Side-chain changes in an antibody Fv designed against S-adenosylmethionine tRNA ribosyltransferase

The target is S-adenosylmethionine tRNA ribosyltransferase from Mycobacteriaceae.

Target sequence, whose residues carry no prefix: MRQRLESSIQALAEHRGPKSSICPSDAARAIGGDNWRELMDDAREAARRLARSGDAEITQRGDVVDPDGEWTGPIRIRRARP

Starting Fv, with heavy (H:) and light (L:) chains each numbered sequentially: VH: QVQLQESGPGLVKPSETLSLTCTVSGFSIEDYDLHWVRQAPGKGLEWLGVIYDDGSTHYNTPFTSRLTISVDTSKNQFSLKLSSVTAADTAVYYCARSRYFDFDHWGQGTLVTVSS VL: EIVLTQSPDFQSVTPKEKVTITCRASQSVRYSLHWYQQKPDQSPKLLIKHGDFLASGIPSRFSGSGSGTDFTLTINSLEAEDAATYYCQQFFTGLLTFGQGTKLEIK

In silico complex, binder last:
Amino acid sequence: MRQRLESSIQALAEHRGPKSSICPSDAARAIGGDNWRELMDDAREAARRLARSGDAEITQRGDVVDPDGEWTGPIRIRRARP
Amino acid sequence: QVQLQESGPGLVKPSETLSLTCTVSGFSIEDYDLHWVRQAPGKGLEWLGVIYDDGSTHYNTPFTSRLTISVDTSKNQFSLKLSSVTAADTAVYYCARSRYFDFDHWGQGTLVTVSS
Amino acid sequence: EIVLTQSPDFQSVTPKEKVTITCRASQSVRYSLHWYQQKPDQSPKLLIKHGDFLASGIPSRFSGSGSGTDFTLTINSLEAEDAATYYCQQFFTGLLTFGQGTKLEIK
């Protein structure tokens, strides 16, 4: 499950036109459909793994945050800059 | 009920512009990414491009100079214009929607023949 | 551009048999691959998402597997209505591509 969520996040972040960021729920909905809320913890952890590897960045209110941090509230995910 | 329907001329002369419209119902055009895909007779599927829900576009490489995709949200329609057509552009043209690059609903397709 | 190569191009099949179709990507697409079914004179129908998730309303005789460069679509007990052309589609890059298709016909 988590690897598929990572792949979905990576693809969604890479290919949204001028939208350079997505939220974890976009990947959860892509895979889980109506049951997407059950995938949210895995989707957030998939975002952390991508950010740890340098394949994505997690942002909160526009600022890049620590992928291992204790954030509260909404996060966004964007493709890492080369 | 989600529906997409292609419309436009079935015959286009070489060097002219192919123009198609997709009319949608059963969903808000603003909530989905909207694609054009074509299929030459007896051949496979070829993705042409997308217009995202924010109005930005992305086209397959062979078509970047000839293709324009646009949307009219007030009419629940989006369109394709392909300039400078040749016989190689003869195909069935499909419109389709996605949210996550999954084409879950397609139009029935319309054949466009490029011939003198 | 990511090229998807399907195998075989064509297969004559017998009802109730197990059928496998492969899709090979020119580079890793991880799990960013979908499968479609297209019956004659119809538009394509989404079949499998993300390598192995059945799309809504798809019978359980269909299954998908694989990741990276090698993917398989399996029909575990072929029915006559499964005679169609099957396409894989990747979305790992922003340039969506389809495989060339695999046509299944009933013997």
């Amino acid at each position: 499950m988590r690897q598929r969520l990572e792949s979905s996040i990576q693809a969604l972040a890479e290919h949204r036109g001028p939208k350079s960021s997505i939220c974890p729920s976009d990947a959860a909905r892509a895979i889980g459909g109506d049951n997407w809320r059950e995938l949210m913890d895995d989707a957030r952890e998939a975002a952390r793994r991508l950010a740890r590897s340098g394949d994505a960045e997690i942002t909160q209110r526009g600022d890049v945050v620590d992928p291992d941090g204790e954030w509260t509230g909404p996060i966004r995910i964007r493709r890492a800059r080369p | 009920q989600v529906q997409l329907q292609e419309s436009g001329p079935g015959l286009v002369k070489p060097s002219e512009t192919l123009s198609l419209t997709c009319t949608v119902s059963g969903f808000s055009i603003e909530d989905y990414d909207l694609h054009w895909v074509r299929q030459a007779p007896g051949k496979g599927l070829e993705w042409l491009g997308v217009i995202y829900d924010d109005g930005s576009t992305h086209y397959n490489t062979p078509f970047t100079s000839r293709l324009t995709i646009s949307v009219d949200t007030s009419k629940n329609q989006f369109s394709l214009k392909l300039s400078s057509v040749t016989a190689a552009d003869t195909a069935v043209y499909y419109c389709a929607r996605s949210r996550y690059f999954d084409f879950d609903h397609w139009g029935q397709g319309t054949l466009v023949t490029v011939s003198s | 551009e990511i090229v998807l190569t399907q195998s075989p191009d064509f297969q004559s099949v017998t009802p109730k048999e197990k059928v496998t179709i492969t899709c090979r990507a020119s580079q890793s697409v991880r799990y960013s691959l979908h499968w479609y079914q297209q019956k004659p004179d119809q538009s394509p129908k989404l079949l499998i998402k993300h390598g192995d998730f059945l799309a809504s309303g798809i019978p359980s005789r269909f299954s998908g597997s694989g990741s990276g460069t090698d993917f398989t679509l399996t029909i575990n007990s072929l029915e006559a209505e499964d005679a169609a052309t099957y396409y894989c589609q990747q979305f790992f890059t922003g340039l969506l591509t389809f495989g060339q298709g695999t046509k299944l016909e009933i013997k």

All structures and binding outcomes described here are computational predictions, and none has been measured.

The first mutant, H:p.Tyr100Trp + L:p.Tyr31Asn, is a poorer predicted binder than the starting sequence. In the parent, H:Tyr100 of CDR-H3 lies against Leu12, Asp26, Arg29 and Ala30, while L:Tyr31 of CDR-L1 covers Gln3, Arg4 and Ser7 and hydrogen-bonds to Gln3. The mutant cannot be placed reliably on the target. Crowding by tryptophan or loss of the light-chain ring could be responsible.

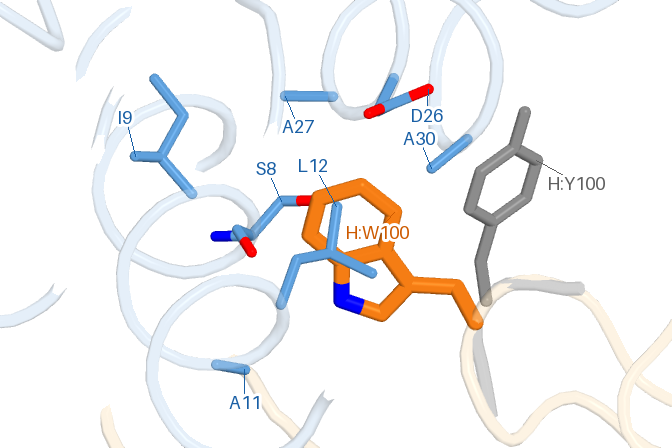
H:p.Tyr100Trp is laid onto the parent pose near Leu12, Asp26 and Ala30, with the old side chain in gray, the new one in orange and target residues in blue. Dashes in these pictures mark polar contacts in a single prediction; the discussion ignores those that don't recur across predictions.

With L:p.Tyr31Trp + L:p.His50Tyr, computed binding goes down. L:His50 of CDR-L2 rests against Ile31 in the parent, and the mutant has no dependable binding geometry. Both changes enlarge a ring that already touches a target helix, so space may be limiting at either site.

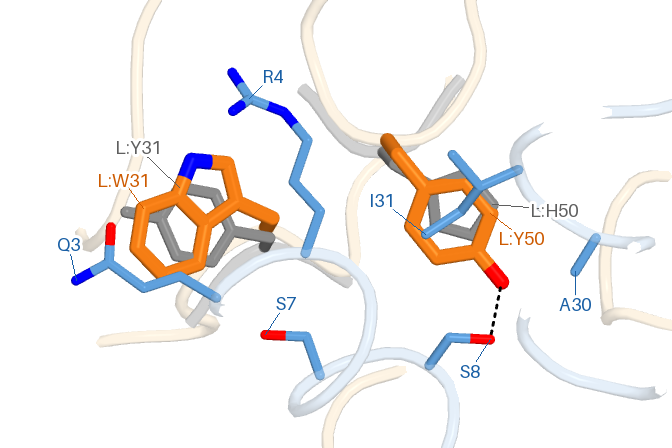
L:p.Tyr31Trp + L:p.His50Tyr is shown with Gln3, Arg4, Ser7 and Ile31.

H:p.Phe101Leu gives a better predicted binder and becomes the parent sequence. The CDR-H3 phenylalanine contacts Leu12 and His15, and leucine keeps both while also reaching Ala11. Elsewhere, L:Ser32 gains a hydrogen bond to the Ser7 backbone. A smaller, branched hydrophobic side chain appears to fit this helical face more closely than a flat ring.

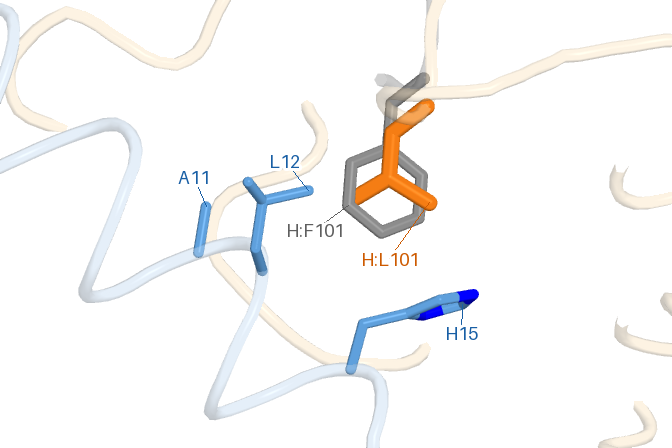
H:p.Phe101Leu is shown beside Ala11, Leu12 and His15.

Computed binding falls for H:p.Tyr100Met + L:p.Phe92Ala. Methionine retains Leu12 and Ala30 and adds Ala27, but leaves Asp26 and Arg29. In CDR-L3, alanine gives up the contact of L:Phe92 with Gln10 and only grazes Ala11 and Glu14. L:Ser32 also loses its new hydrogen bond, and H:Arg99 approaches the similarly charged Arg29. Reduced packing and repulsion may both contribute.

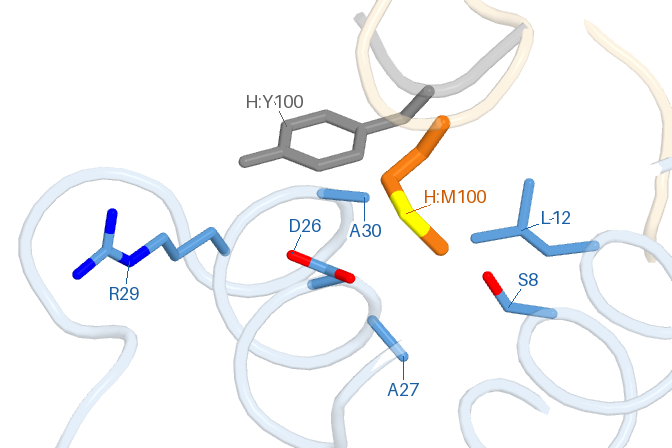
H:p.Tyr100Met is shown among Leu12, Asp26, Ala27, Arg29 and Ala30.

The mutant L:p.Ser32Leu + L:p.Phe92Tyr is a much poorer predicted binder, and its position on the target is uncertain. L:Ser32 of CDR-L1 normally hydrogen-bonds to both the side chain and the backbone of Ser7. Leucine removes the hydroxyl and adds bulk at this close approach, a plausible cause, although the tyrosine introduced near Gln10 cannot be excluded.

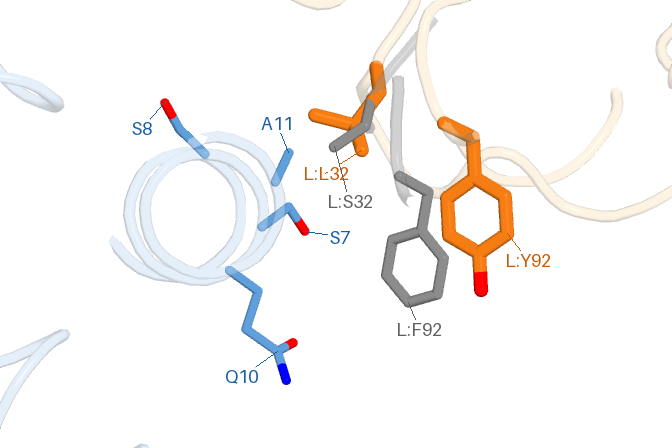
L:p.Ser32Leu + L:p.Phe92Tyr is shown with Ser7, Ser8, Gln10 and Ala11.

For H:p.Leu101Tyr + L:p.Ser32Thr + L:p.Gly94Gln, computed binding goes down. Tyrosine hydrogen-bonds to the His15 backbone but loses Ala11, and threonine touches Ser7 without the hydrogen bonds of serine. Glutamine in CDR-L3 lies against His15, which glycine scarcely reaches. The salt bridge from H:Asp33 to Arg16 disappears, as does the contact of L:Phe92 with Gln10. Together, the larger side chains seem to disturb more than they add.

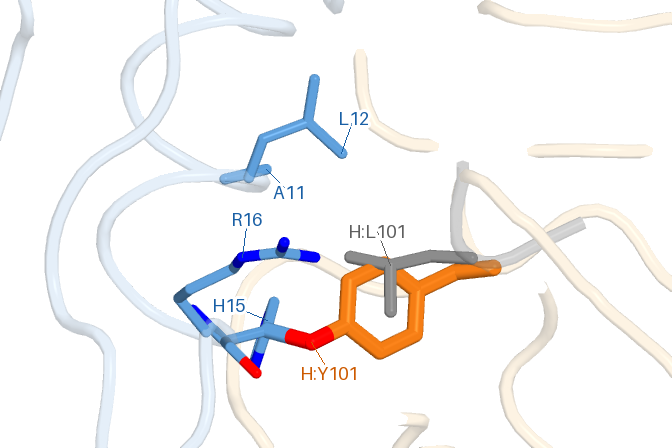
H:p.Leu101Tyr is shown with Ala11, Leu12, His15 and Arg16.

H:p.Val50Pro leaves computed binding about the same and is not retained. Neither valine nor proline makes a persistent target contact from this CDR-H2 position, which probably explains the indifference.

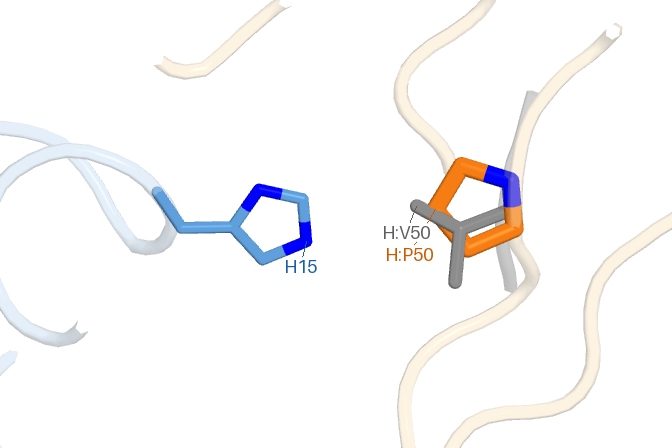
H:p.Val50Pro is shown relative to His15.

The single change H:p.Tyr100Asn yields a poorer predicted binder. Asparagine still meets Leu12, Asp26 and Ala30 and adds a hydrogen bond to the Asp26 backbone. However, it loses Arg29, which H:Arg99 again approaches. The new polar bond apparently cannot replace the broad surface that tyrosine lays across these residues.

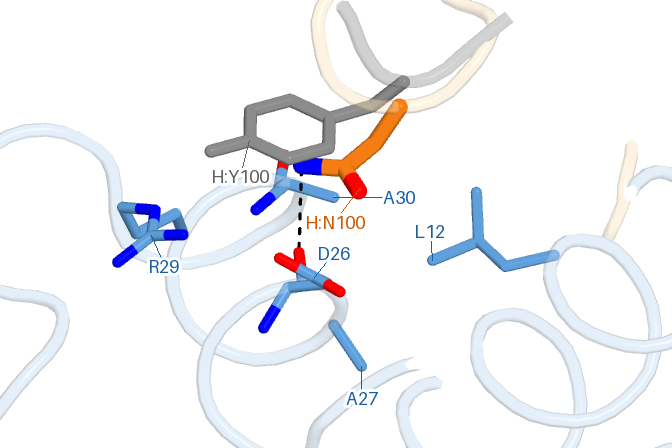
H:p.Tyr100Asn is shown among Leu12, Asp26, Arg29 and Ala30.

L:p.Asp52Tyr + L:p.Phe91Val lowers computed binding. In CDR-L2, the salt bridge between L:Asp52 and Arg4 gives way to simple packing by a neutral tyrosine. In CDR-L3, valine hardly reaches Ala11, against which L:Phe91 sits. New hydrogen bonds from L:Lys49 and L:His50 do not appear to compensate, and the costs of losing the charge pair and the ring cannot be separated.

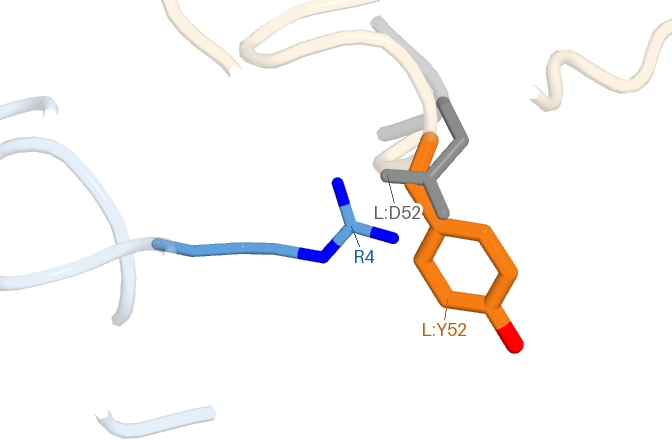
L:p.Asp52Tyr is shown beside Arg4.

With H:p.Tyr100Lys, computed binding drops sharply. No reliable complex emerges, so any explanation rests on the parent structure. There, lysine would replace an aromatic surface with a flexible, positively charged chain beside Arg29 and the nonpolar Leu12 and Ala30, which probably outweighs any attraction to Asp26.

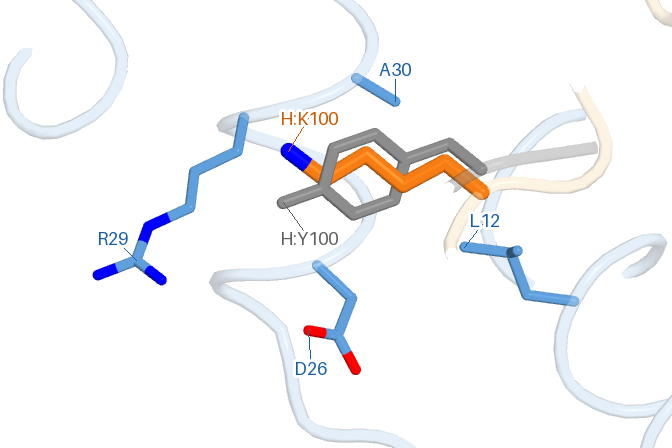
H:p.Tyr100Lys is shown with Leu12, Asp26, Arg29 and Ala30.

H:p.Tyr52Pro + H:p.Tyr100Pro is a far poorer predicted binder, also without a well-defined placement. In the parent, H:Tyr52 of CDR-H2 hydrogen-bonds to His15 and lies along His15 and Arg16. Proline removes the aromatic ring at each site and restricts the backbone, so altered loop shapes may compound the loss of contact.

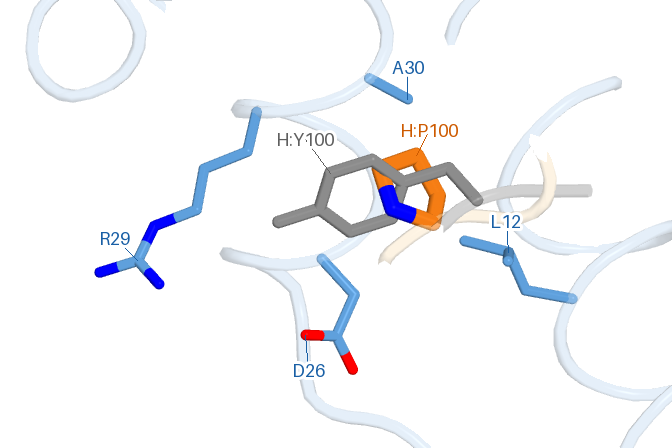
H:p.Tyr100Pro is shown near Leu12, Asp26, Arg29 and Ala30.

Computed binding declines with H:p.Tyr100His + L:p.Arg30Lys + L:p.Gly94Ser. Histidine keeps Asp26, Arg29 and Ala30 and bonds to the Asp26 backbone, but no longer reaches Leu12. In CDR-L1, lysine preserves the hydrogen bond of L:Arg30 to Gln10 while losing the Glu6 salt bridge and the Ser7 contact. Serine, like glycine, only skims Glu14 and His15. The other results at H:Tyr100 make histidine a likely contributor, though it is not tested alone.

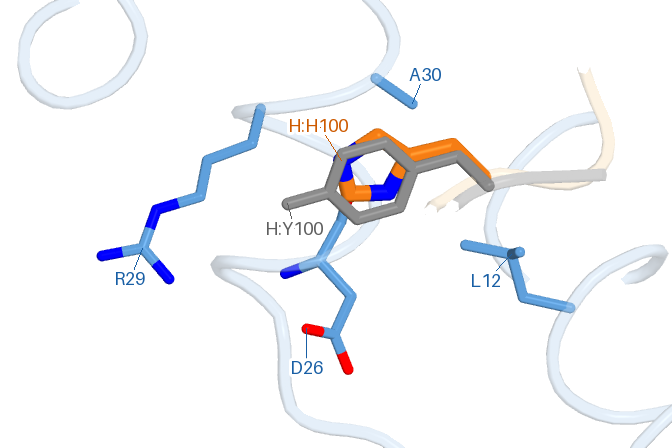
H:p.Tyr100His is shown among Leu12, Asp26, Arg29 and Ala30.

For L:p.Phe53Ile + L:p.Gly94Ser, computed binding goes up, and both changes enter the parent sequence. Isoleucine in CDR-L2 keeps the contact of phenylalanine with Ile31 and releases Arg4. Serine now settles against His15, and the L:Phe91 backbone gains a hydrogen bond to that residue, while L:Ser32 loses its bond to the Ser7 backbone. The benefit may come from aliphatic packing at Ile31, closer engagement of His15, or both.

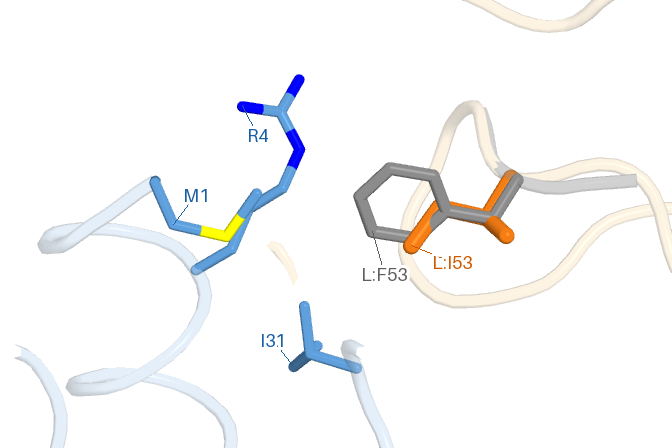
L:p.Phe53Ile is shown with Met1, Arg4 and Ile31.

L:p.Tyr31Asp is a much poorer predicted binder than this new parent. Tyrosine spans Gln3, Arg4 and Ser7, whereas aspartate makes only glancing contact with Arg4 and Ser7 and forms no salt bridge. The effect spreads, with L:Ser32 losing its hydrogen bonds to Ser7 and L:Phe92 leaving Gln10. The ring therefore seems to seat neighbouring light-chain residues on the helix as well as supplying its own contacts.

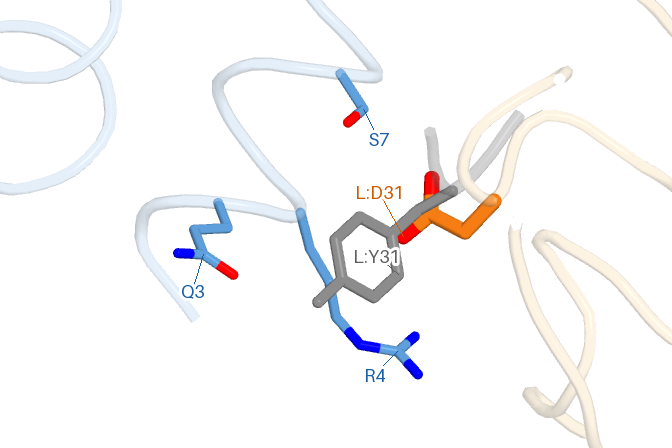
L:p.Tyr31Asp is shown beside Gln3, Arg4 and Ser7.

After H:p.Asp54Arg + H:p.His58Lys, computed binding is essentially unchanged, and the parent sequence stands. H:Asp54 of CDR-H2 forms a salt bridge with Arg16, while arginine brings positive charge near Arg16 and Arg76 and hydrogen-bonds to Ser20. Neither H:His58 nor its replacement holds a steady target contact here. The contacts do not readily explain why charge reversal is tolerated, unless this salt bridge contributes little.

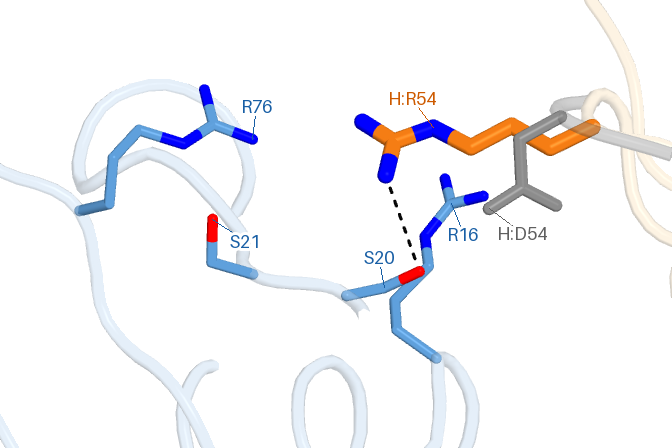
H:p.Asp54Arg is shown with Arg16, Ser20, Ser21 and Arg76.

The mutant H:p.Tyr52Leu + H:p.Asp53Ser + L:p.Arg30Lys is a better predicted binder and is carried forward. Leucine gives up the hydrogen bonds of tyrosine to His15, and serine gives up a salt bridge to Arg16, leaving both in marginal contact with the target. H:His58 gains a hydrogen bond to the His15 backbone as L:Phe91 loses its bond to His15. Lysine keeps Gln10 and forms a salt bridge with Asp55 in place of Glu6. The new pairings may help, but lysine also occurs, without that bridge, in a poorer predicted binder, and no single change can be credited.

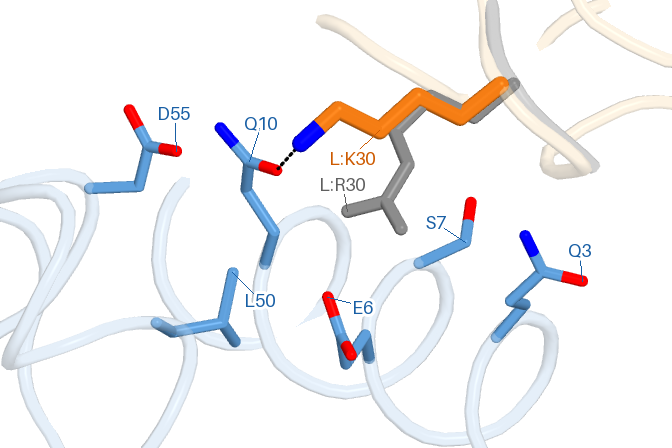
L:p.Arg30Lys is shown with Glu6, Ser7, Gln10 and Asp55.

The best design overall is thus H:p.Tyr52Leu + H:p.Asp53Ser + H:p.Phe101Leu + L:p.Arg30Lys + L:p.Phe53Ile + L:p.Gly94Ser. It is a far better predicted binder than the starting Fv, and its interface is modelled with moderate confidence.

Final sequence: VH: QVQLQESGPGLVKPSETLSLTCTVSGFSIEDYDLHWVRQAPGKGLEWLGVILSDGSTHYNTPFTSRLTISVDTSKNQFSLKLSSVTAADTAVYYCARSRYLDFDHWGQGTLVTVSS VL: EIVLTQSPDFQSVTPKEKVTITCRASQSVKYSLHWYQQKPDQSPKLLIKHGDILASGIPSRFSGSGSGTDFTLTINSLEAEDAATYYCQQFFTSLLTFGQGTKLEIK

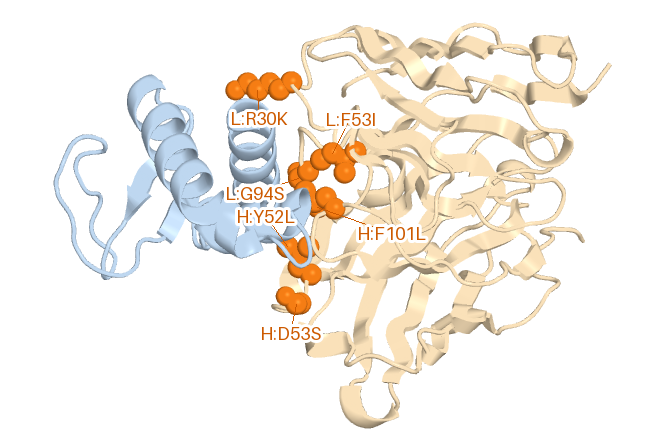
The final complex is shown with the target in pale blue, the binder in pale orange and the side chains that differ from the start as orange spheres.

Against this largely helical site, the predictions most clearly favor keeping H:Tyr100 over Asp26, Arg29 and Ala30, and L:Tyr31 over Gln3, Arg4 and Ser7. Every mutant replacing either tyrosine is a poorer predicted binder, including those with a single change. At Ala11, Leu12 and His15, the branched H:Leu101 is preferred to phenylalanine.

Less directly, combined changes support a small hydrogen-bonding L:Ser32 at Ser7, an acidic L:Asp52 opposite Arg4, and the rings of L:Phe91 and L:Phe92 at Ala11 and Gln10. The favored design also places L:His50 and L:Ile53 against Ile31, engages His15 through L:Ser94 and H:His58, and pairs H:Asp33 with Arg16 and L:Lys30 with Asp55. CDR-H2 is more permissive, and its salt bridges to Arg16 appear individually dispensable.

The predictions argue most strongly against lysine in place of H:Tyr100 and aspartate in place of L:Tyr31. More tentatively, they disfavor added bulk at L:Ser32 and proline at contacting loop positions. In general, they favor preserving the fit of the two tyrosines over trading it for an extra hydrogen bond or a possible charge pair.